Side-chain choices in a nanobody against a PhoD-like phosphatase

The target is a PhoD-like phosphatase metallophosphatase domain-containing protein from leotiomyceta: MQPFWNYHGNANPPSEYGVDKTYYTFRYQGVAFFVLDTRRYRSDNAMVDGPEKTMLGATQLAALKEWLTAESDWKVVVSSVPFTRNWRGPDSADSWSGFLWERDSILDIMKQNGGAVILSGDRHEHATTMFPAKAKGDKPVIEFSTSPLNQFYEPFDRFHKEIEETDVSIYSHPWGSSKFGKVTFDTSQAGRLLVHYDLVVDGVKVWEYDWEAQRY

The starting binder is a nanobody: EVQLVESGGGLVQPGGSLRLSCAASGSDFTILFTAWYRQAPGKGRELVAGITSKGITNYADSVKGRFTISRDNAKNTLYLQMNSLRPEDTAVYYCAFIIRDLDDGYAYVYWGQGTLVTVSS

Modelled complex:
């Protein structure tokens, strides 16, 4: 039991990409995770968006794209800033909404390959966002974005006033109360990933959502 | 393919009520999520109310207590009961269905064409 578990469960992220790299992967029971570093390698936030602006830097971006296409397990991309562009506050350029060209290139690969979910956070609010597939055979991607504990409330609520058809808002909790998300991954049925999300605000479950990710 | 037909919009005085309907027809599907969005003149589209496949509802704070979303699964029809209407509720209202198409097994989003609600004296 112990040697089997250690052998199959030991995917040390630093050894895979180098000792100085701060992004990494690991696996747990049929789910593979890529933990992004969105801080160390990015272009200046004030740079004009386009193919030259990068959140991840060329080396990390290449590693992520390769992982998304080669990884056969269900995939979770972990981001410290939200992918949704529906976050329209004063600091929105610090999130993926300031890096839309690169964001969309990543989402396209996720939709083409399927089997991927985004977990993100480090904002004042929760959002559940679906990124629809627009080509036949592509799969939609779900994002669960939950901020850590904070006591700040948005003084001008421009959040979610503008929803793009590319970023379908399913749920939003804009308050800065104590909140966390519980994500349950169920891989018990072959070829299916069932994701259950619970949002807990001030000790009370206020939202839940079921998502089935698909690879085919 | 799936088609959405919206109805029930119109002109109403402040404090009045309207009931929007959105009927889905076409190929066989299962419903994953359905919602109403709205877009006021010169503004972006916003989520008004949603209802999940399990019947869990959510509402924008601005409409909570005044609007009620519901769905008749036998008719594949989504409703929005709008009470105590205010001028700021004036917008084009769009329904959206996220469905799983039973012919190919993929998920799709369908949008209605929009129905205008005007709240004025």
């Amino acid at each position: 039991m112990q040697p089997f578990w250690n052998y199959h469960g030991n995917a040390n992220p630093p050894s895979e990409y180098g000792v100085d790299k701060t992004y990494y992967t690991f696996r747990y029971q049929g789910v593979a995770f890529f933990v992004l570093d969105t801080r160390r390698y990015r272009s200046d936030n004030a740079m004009v968006d386009g193919p030259e602006k990068t959140m991840l830097g060329a080396t990390q971006l290449a590693a992520l794209k390769e992982w998304l296409t080669a990884e056969s397990d269900w995939k979770v991309v972990v981001s410290s800033v939200p992918f949704t562009r529906n976050w329209r506050g004063p600091d929105s350029a610090d999130s993926w909404s300031g890096f839309l060209w690169e964001r969309d290139s990543i989402l396209d690969i996720m939709k083409q390959n399927g089997g991927a979910v985004i977990l993100s956070g480090d904002r004042h609010e929760h959002a559940t966002t679906m990124f629809p597939a627009k080509a036949k055979g592509d799969k939609p991607v779900i994002e669960f974005s939950t901020s850590p504990l904070n006591q700040f409330y948005e003084p001008f609520d421009r959040f979610h006033k503008e929803i793009e058809e590319t970023d379908v808002s399913i749920y939003s909790h804009p308050w800065g109360s104590s909140k966390f998300g519980k994500v349950t991954f169920d891989t018990s049925q072959a070829g299916r990933l069932l994701v259950h999300y619970d949002l807990v605000v001030d000790g009370v479950k206020v939202w839940e959502y079921d998502w089935e990710a698909q690879r085919y | 393919e799936v088609q959405l037909v919206e109805s029930g919009g119109g002109l109403v005085q402040p404090g009045g009520s309207l009931r929007l309907s959105c009927a889905a027809s076409g190929s066989d599907f299962t419903i994953l999520f359905t919602a109403w969005y709205r877009q006021a003149p010169g503004k972006g589209r916003e989520l008004v109310a949603g209802i999940t496949s399990k019947g869990i509802t959510n509402y924008a704070d601005s409409v909570k207590g005044r609007f009620t979303i519901s769905r008749d699964n036998a008719k594949n029809t989504l409703y929005l009961q709008m009470n105590s209407l205010r001028p700021e509720d004036t917008a084009v209202y769009y329904c959206a269905f996220i469905i799983r198409d039973l012919d190919d097994g993929y998920a799709y989003v369908y949008w209605g064409q929009g129905t205008l609600v005007t709240v004025s004296s």

The site lies largely on target strands, where hydrophobic M130, I170, W207 and Y209 sit alongside acidic E208, D210 and E212. Target loops around A133–P140 and K161–E165 complete it. All structures and outcomes here come from computation, with nothing measured experimentally. Numbering is sequential along each chain, not by an antibody scheme. Each mutant is made from, and compared with, the incumbent, the best binder so far.

What do L32P, F33M and N58R do together? In CDR1, L32 grazes target Y209 and F33 rests on target I170; N58 in CDR2 meets target Y171 and W207.

Prediction: The mutant ranks far lower. It cannot be placed reliably on the target, so contacts offer no explanation, though proline might distort CDR1.

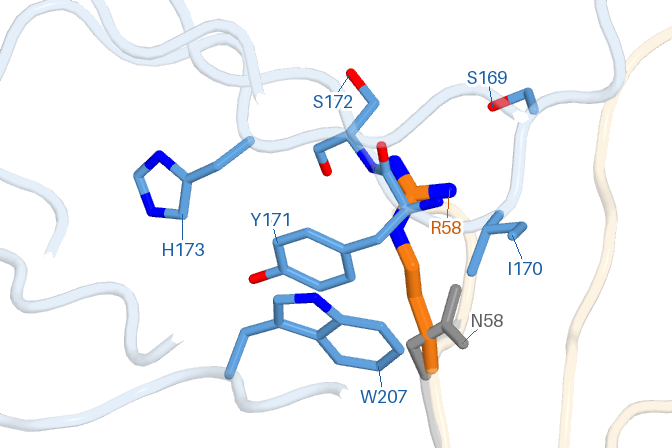
N58R, overlaid on the earlier pose, with the old side chain gray, the new one orange, and target residues including I170, Y171 and W207 blue. The close-ups each come from a single predicted structure, whose polar contacts are dashed; the discussion ignores those that don't recur across predictions.

How do D28T and L32R in CDR1 fare with A107E in CDR3? D28 has no steady contact, L32 skims target Y209, and A107 lies against target P140.

Prediction: The modelled interaction gets stronger, making this the incumbent. R32 hydrogen-bonds to the target's D210 backbone, E107 stays on P140, and T28 remains free. A positive side chain plausibly suits this acidic strand, but no substitution is tested alone.

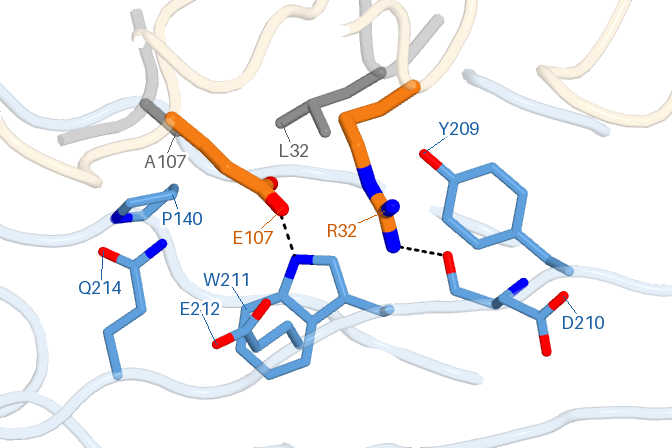
A107E and L32R with target P140, Y209, D210 and E212.

What follows from I56F in CDR2 with I99L and E107Q in CDR3? I56 touches target W207 and E208, I99 has no steady partner, and E107 meets target P140.

Prediction: The predicted effect is negative. F56 keeps both neighbors and Q107 adds a hydrogen bond to the target's E212 backbone, but framework W111 loses target E165 and V168. Losses elsewhere may outweigh the new bond.

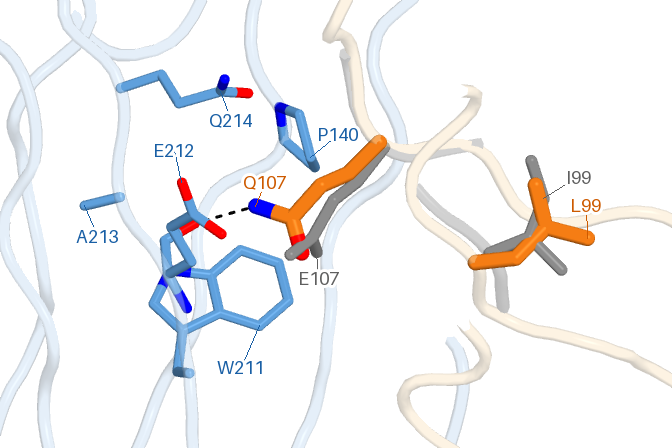
E107Q and I99L with target P140, W211 and E212.

What about R32Y, F33Y and N58S? R32 bonds to the target's D210 backbone, F33 contacts target I170 and Y209, and N58 touches target Y171 and W207.

Prediction: This mutant is predicted to bind more weakly. Y33 adds a hydrogen bond to the I170 backbone and S58 keeps its neighbors, but Y32 only brushes target E212. Losing arginine beside the acidic strand may be the cost.

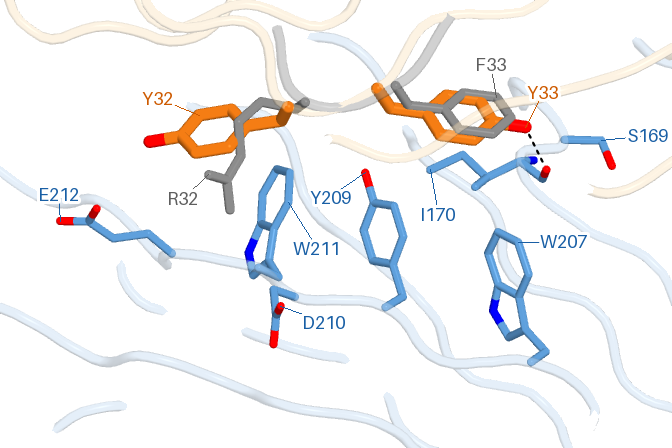
F33Y and R32Y with target I170, Y209, D210 and E212.

How does R32K fare with I98V and R100Y in CDR3? R32 bonds to target D210, I98 sits against target M130 and I170, and R100 forms a salt bridge with target E212.

Prediction: It ranks lower. K32 and Y100 make only glancing contact, and the shorter V98 loses I170. Any of these losses could matter; lysine keeps arginine's charge without reproducing its hydrogen bond.

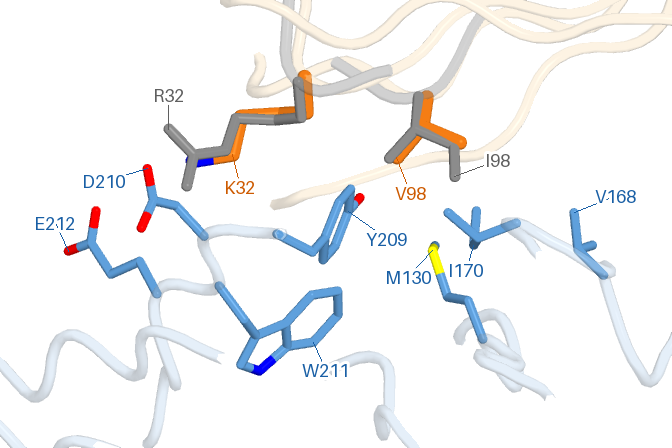
I98V and R32K with target M130, I170, D210 and E212.

What does I56Y do alone, where isoleucine leans on target W207 and E208?

Prediction: The modelled interaction gets much weaker. Y56 touches the same pair, while binder R32 trades its bond to target D210 for a salt bridge with target E212, and binder W111 loses target V168. The bulky ring may nudge the binder out of position.

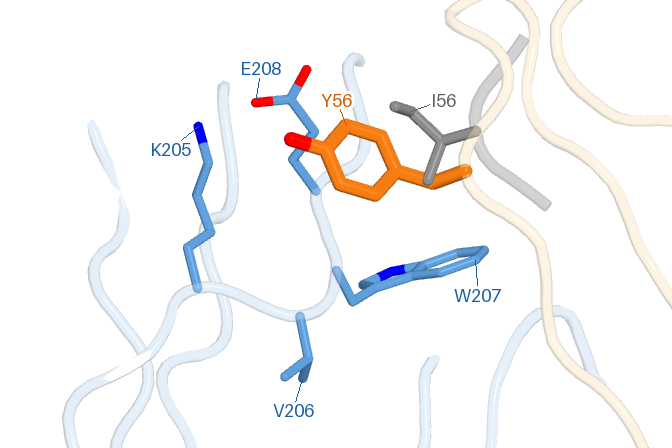
I56Y with target K205, V206, W207 and E208.

And I56F alone, replacing the same isoleucine against target W207 and E208?

Prediction: The mutant ranks lower. F56 retains only E208, and binder R32 again switches to target E212. Both aromatic substitutions lose ground, suggesting that this spot prefers a compact side chain.

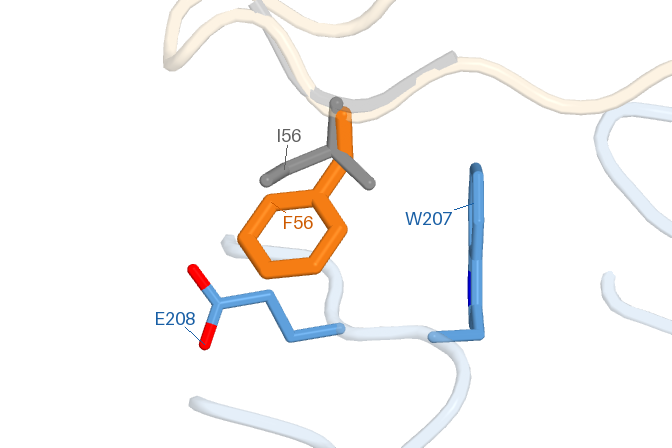
I56F with target W207 and E208.

What happens with Y108N in CDR3, where tyrosine has no lasting target contact?

Prediction: The mutant is predicted to bind more tightly and becomes the incumbent. N108 settles against target A133 and hydrogen-bonds to its backbone, which a small amide probably reaches more easily than a ring. Binder R32 switches to target E212 here too, so that switch alone is unlikely to explain the position 56 results.

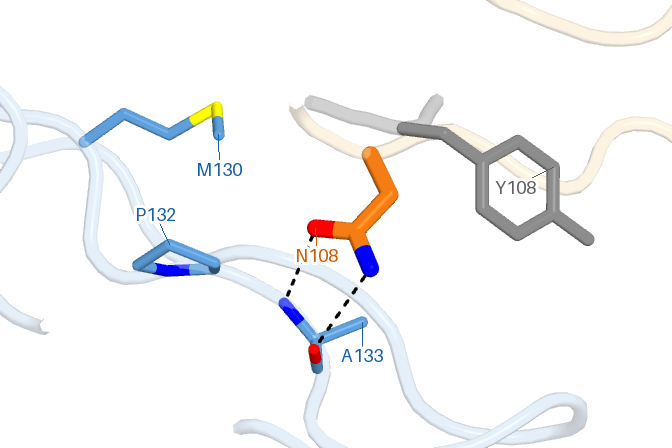
Y108N with target M130, P132 and A133.

What comes of I98S, Y106W and E107Y, all in CDR3? I98 contacts target M130 and I170, Y106 lies along target A133, A135 and K136, and E107 touches target P140.

Prediction: The predicted effect is strongly negative. The binder adopts a different pose, with S98 unengaged and W106 and Y107 relocated to the region around target H160. Removing a hydrophobic anchor while adding bulk may undermine the earlier fit.

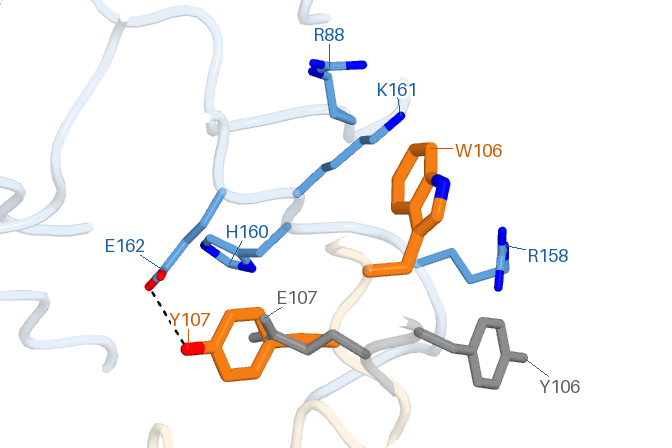
Y106W and E107Y, with the old binder overlaid on the new pose, beside target R88, R158, H160, K161 and E162.

How do I56M, E107M and N108F fare? I56 meets target W207 and E208, E107 meets target P140, and N108 bonds to the target's A133 backbone.

Prediction: The modelled interaction gets weaker. M56 keeps its neighbors, M107 adds target W211 and Q214, and F108 spreads along target A133, A135 and K136 without the hydrogen bond. The extra nonpolar contact may not repay that loss.

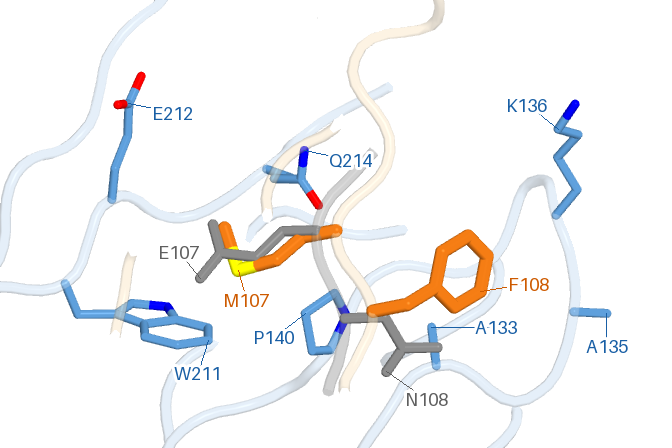
E107M and N108F with target A133, K136, P140 and W211.

What do T34S in CDR1, T52Q in CDR2 and Y106F in CDR3 bring? T34 has no steady partner, T52 touches target W207 and Y209, and Y106 contacts target A133, A135 and K136.

Prediction: The mutant ranks higher and becomes the incumbent. Q52 keeps Y209 and hydrogen-bonds to the target's E208 backbone, although CDR2 loses contact with W207. S34 stays free and F106 keeps the same neighbors. Glutamine's reach is a plausible reason, though its share is not isolated.

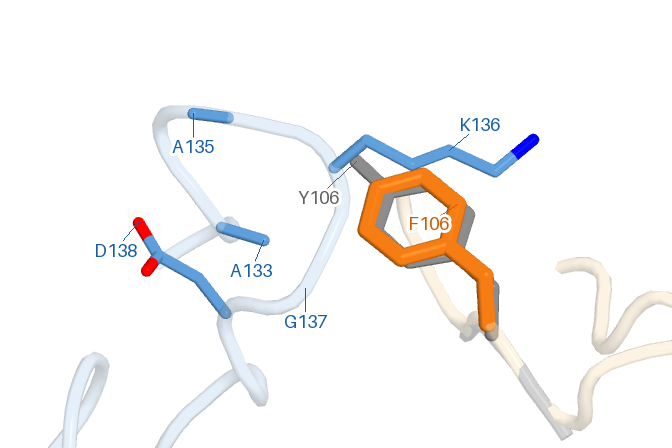
Y106F with target A133, A135 and K136.

What about R100L, G105N and E107Q in CDR3? R100 pairs with target E212 and touches target Q214, the G105 backbone bonds to Q214, and E107 rests on target P140.

Prediction: The ranking is essentially unchanged, and the incumbent stays. L100 loses the salt bridge, while N105 and Q107 preserve the earlier contacts. That bridge may be dispensable, unless the other substitutions compensate.

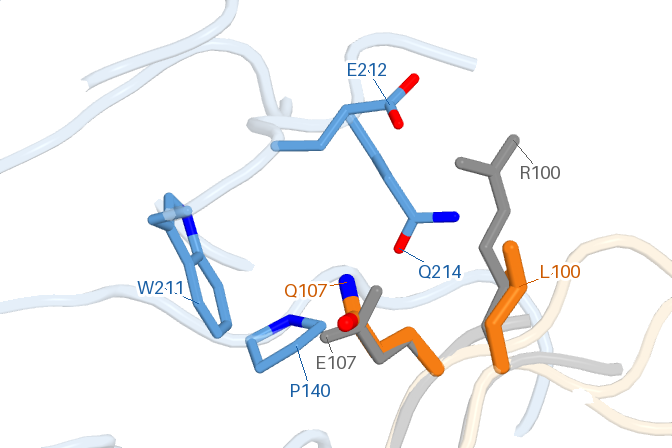
E107Q and R100L with target P140, E212 and Q214.

What does Q52N do, where glutamine bonds to the target's E208 backbone and lies against target Y209?

Prediction: The mutant is predicted to bind more weakly. N52 keeps the hydrogen bond but exchanges Y209 for target W207. The shorter amide may need CDR2 to sit less favorably to make the same bond.

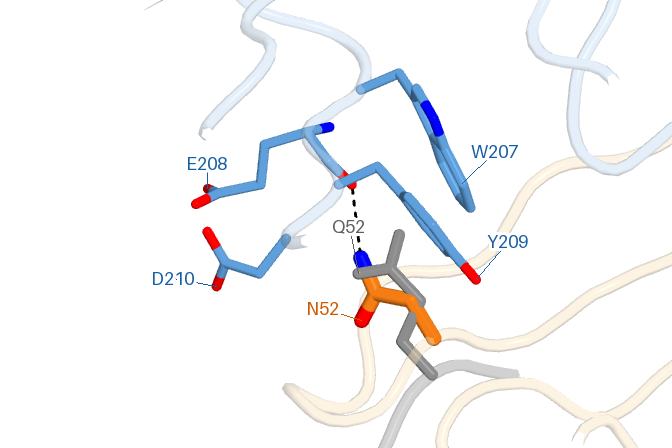
Q52N with target W207, E208 and Y209.

How does V109I in CDR3 fare, where valine nestles against target M130 and P132?

Prediction: The predicted effect is neutral, so valine stays. I109 keeps P132 and swaps M130 for target V168, apparently an even hydrophobic trade.

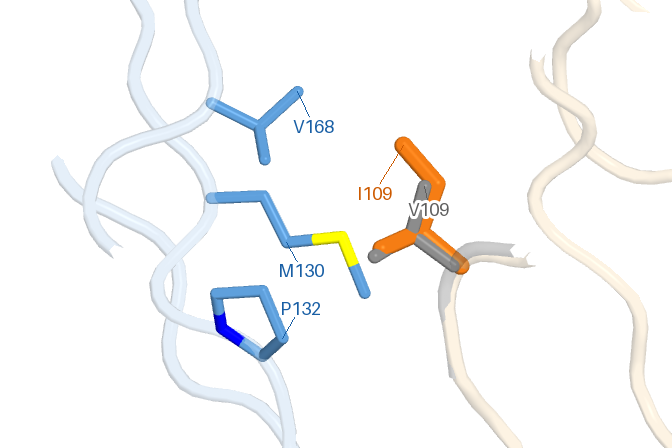
V109I with target M130, P132 and V168.

What follows from N108D, where asparagine touches target A133 and bonds to its backbone?

Prediction: The mutant ranks lower. D108 makes the same contacts, so they do not explain the result. A charged carboxylate may pay more than a neutral amide for shedding water here.

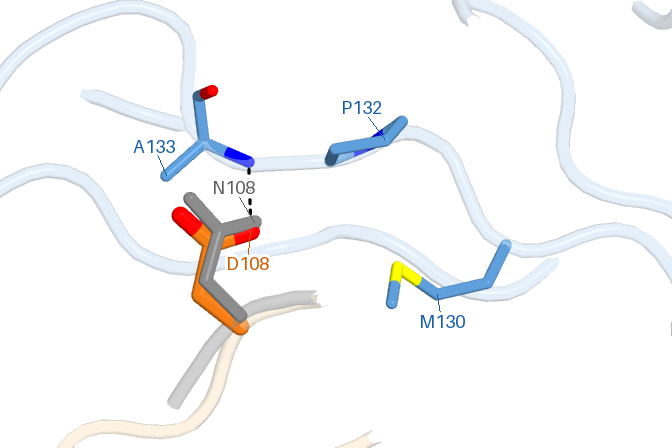
N108D with target M130, P132 and A133.

The best design carries D28T, L32R, T34S, T52Q, Y106F, A107E and Y108N. It ranks far higher than the start, with a confidently predicted interface: EVQLVESGGGLVQPGGSLRLSCAASGSTFTIRFSAWYRQAPGKGRELVAGIQSKGITNYADSVKGRFTISRDNAKNTLYLQMNSLRPEDTAVYYCAFIIRDLDDGFENVYWGQGTLVTVSS

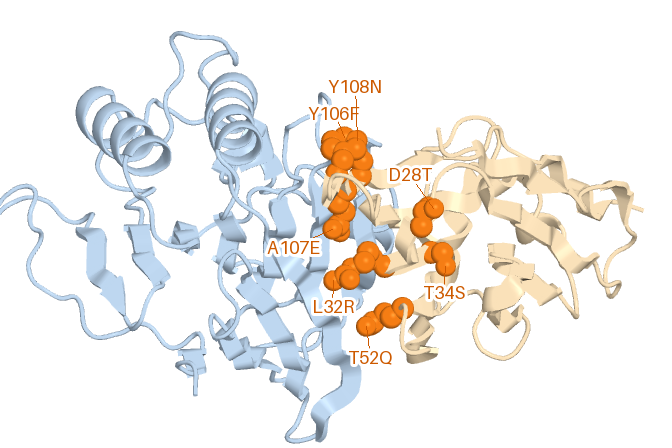
The final complex, with the target pale blue, the binder pale orange, and side chains that differ from the start as orange spheres.

Against this target, the predictions favor neutral amides that reach exposed backbone: asparagine at binder position 108 for target A133, and glutamine at 52 for target E208. They also appear to favor arginine at 32, which joins binder K54 in facing the acidic strand, though that evidence comes from combined substitutions.

Hydrophobic binder residues F33, I98 and V109 cover target I170, M130 and P132, with isoleucine also tolerated at 109, while binder F106 lines the target's A133 loop. Framework Y37, R45, E46 and W111 engage the target's K161–E165 loop, but remain untested.

The predictions disfavor aromatic rings at binder position 56, aspartate at 108 and a shorter amide at 52. Combinations that shrink binder I98 or replace F33 also rank lower, and added contacts alone do not ensure tighter predicted binding.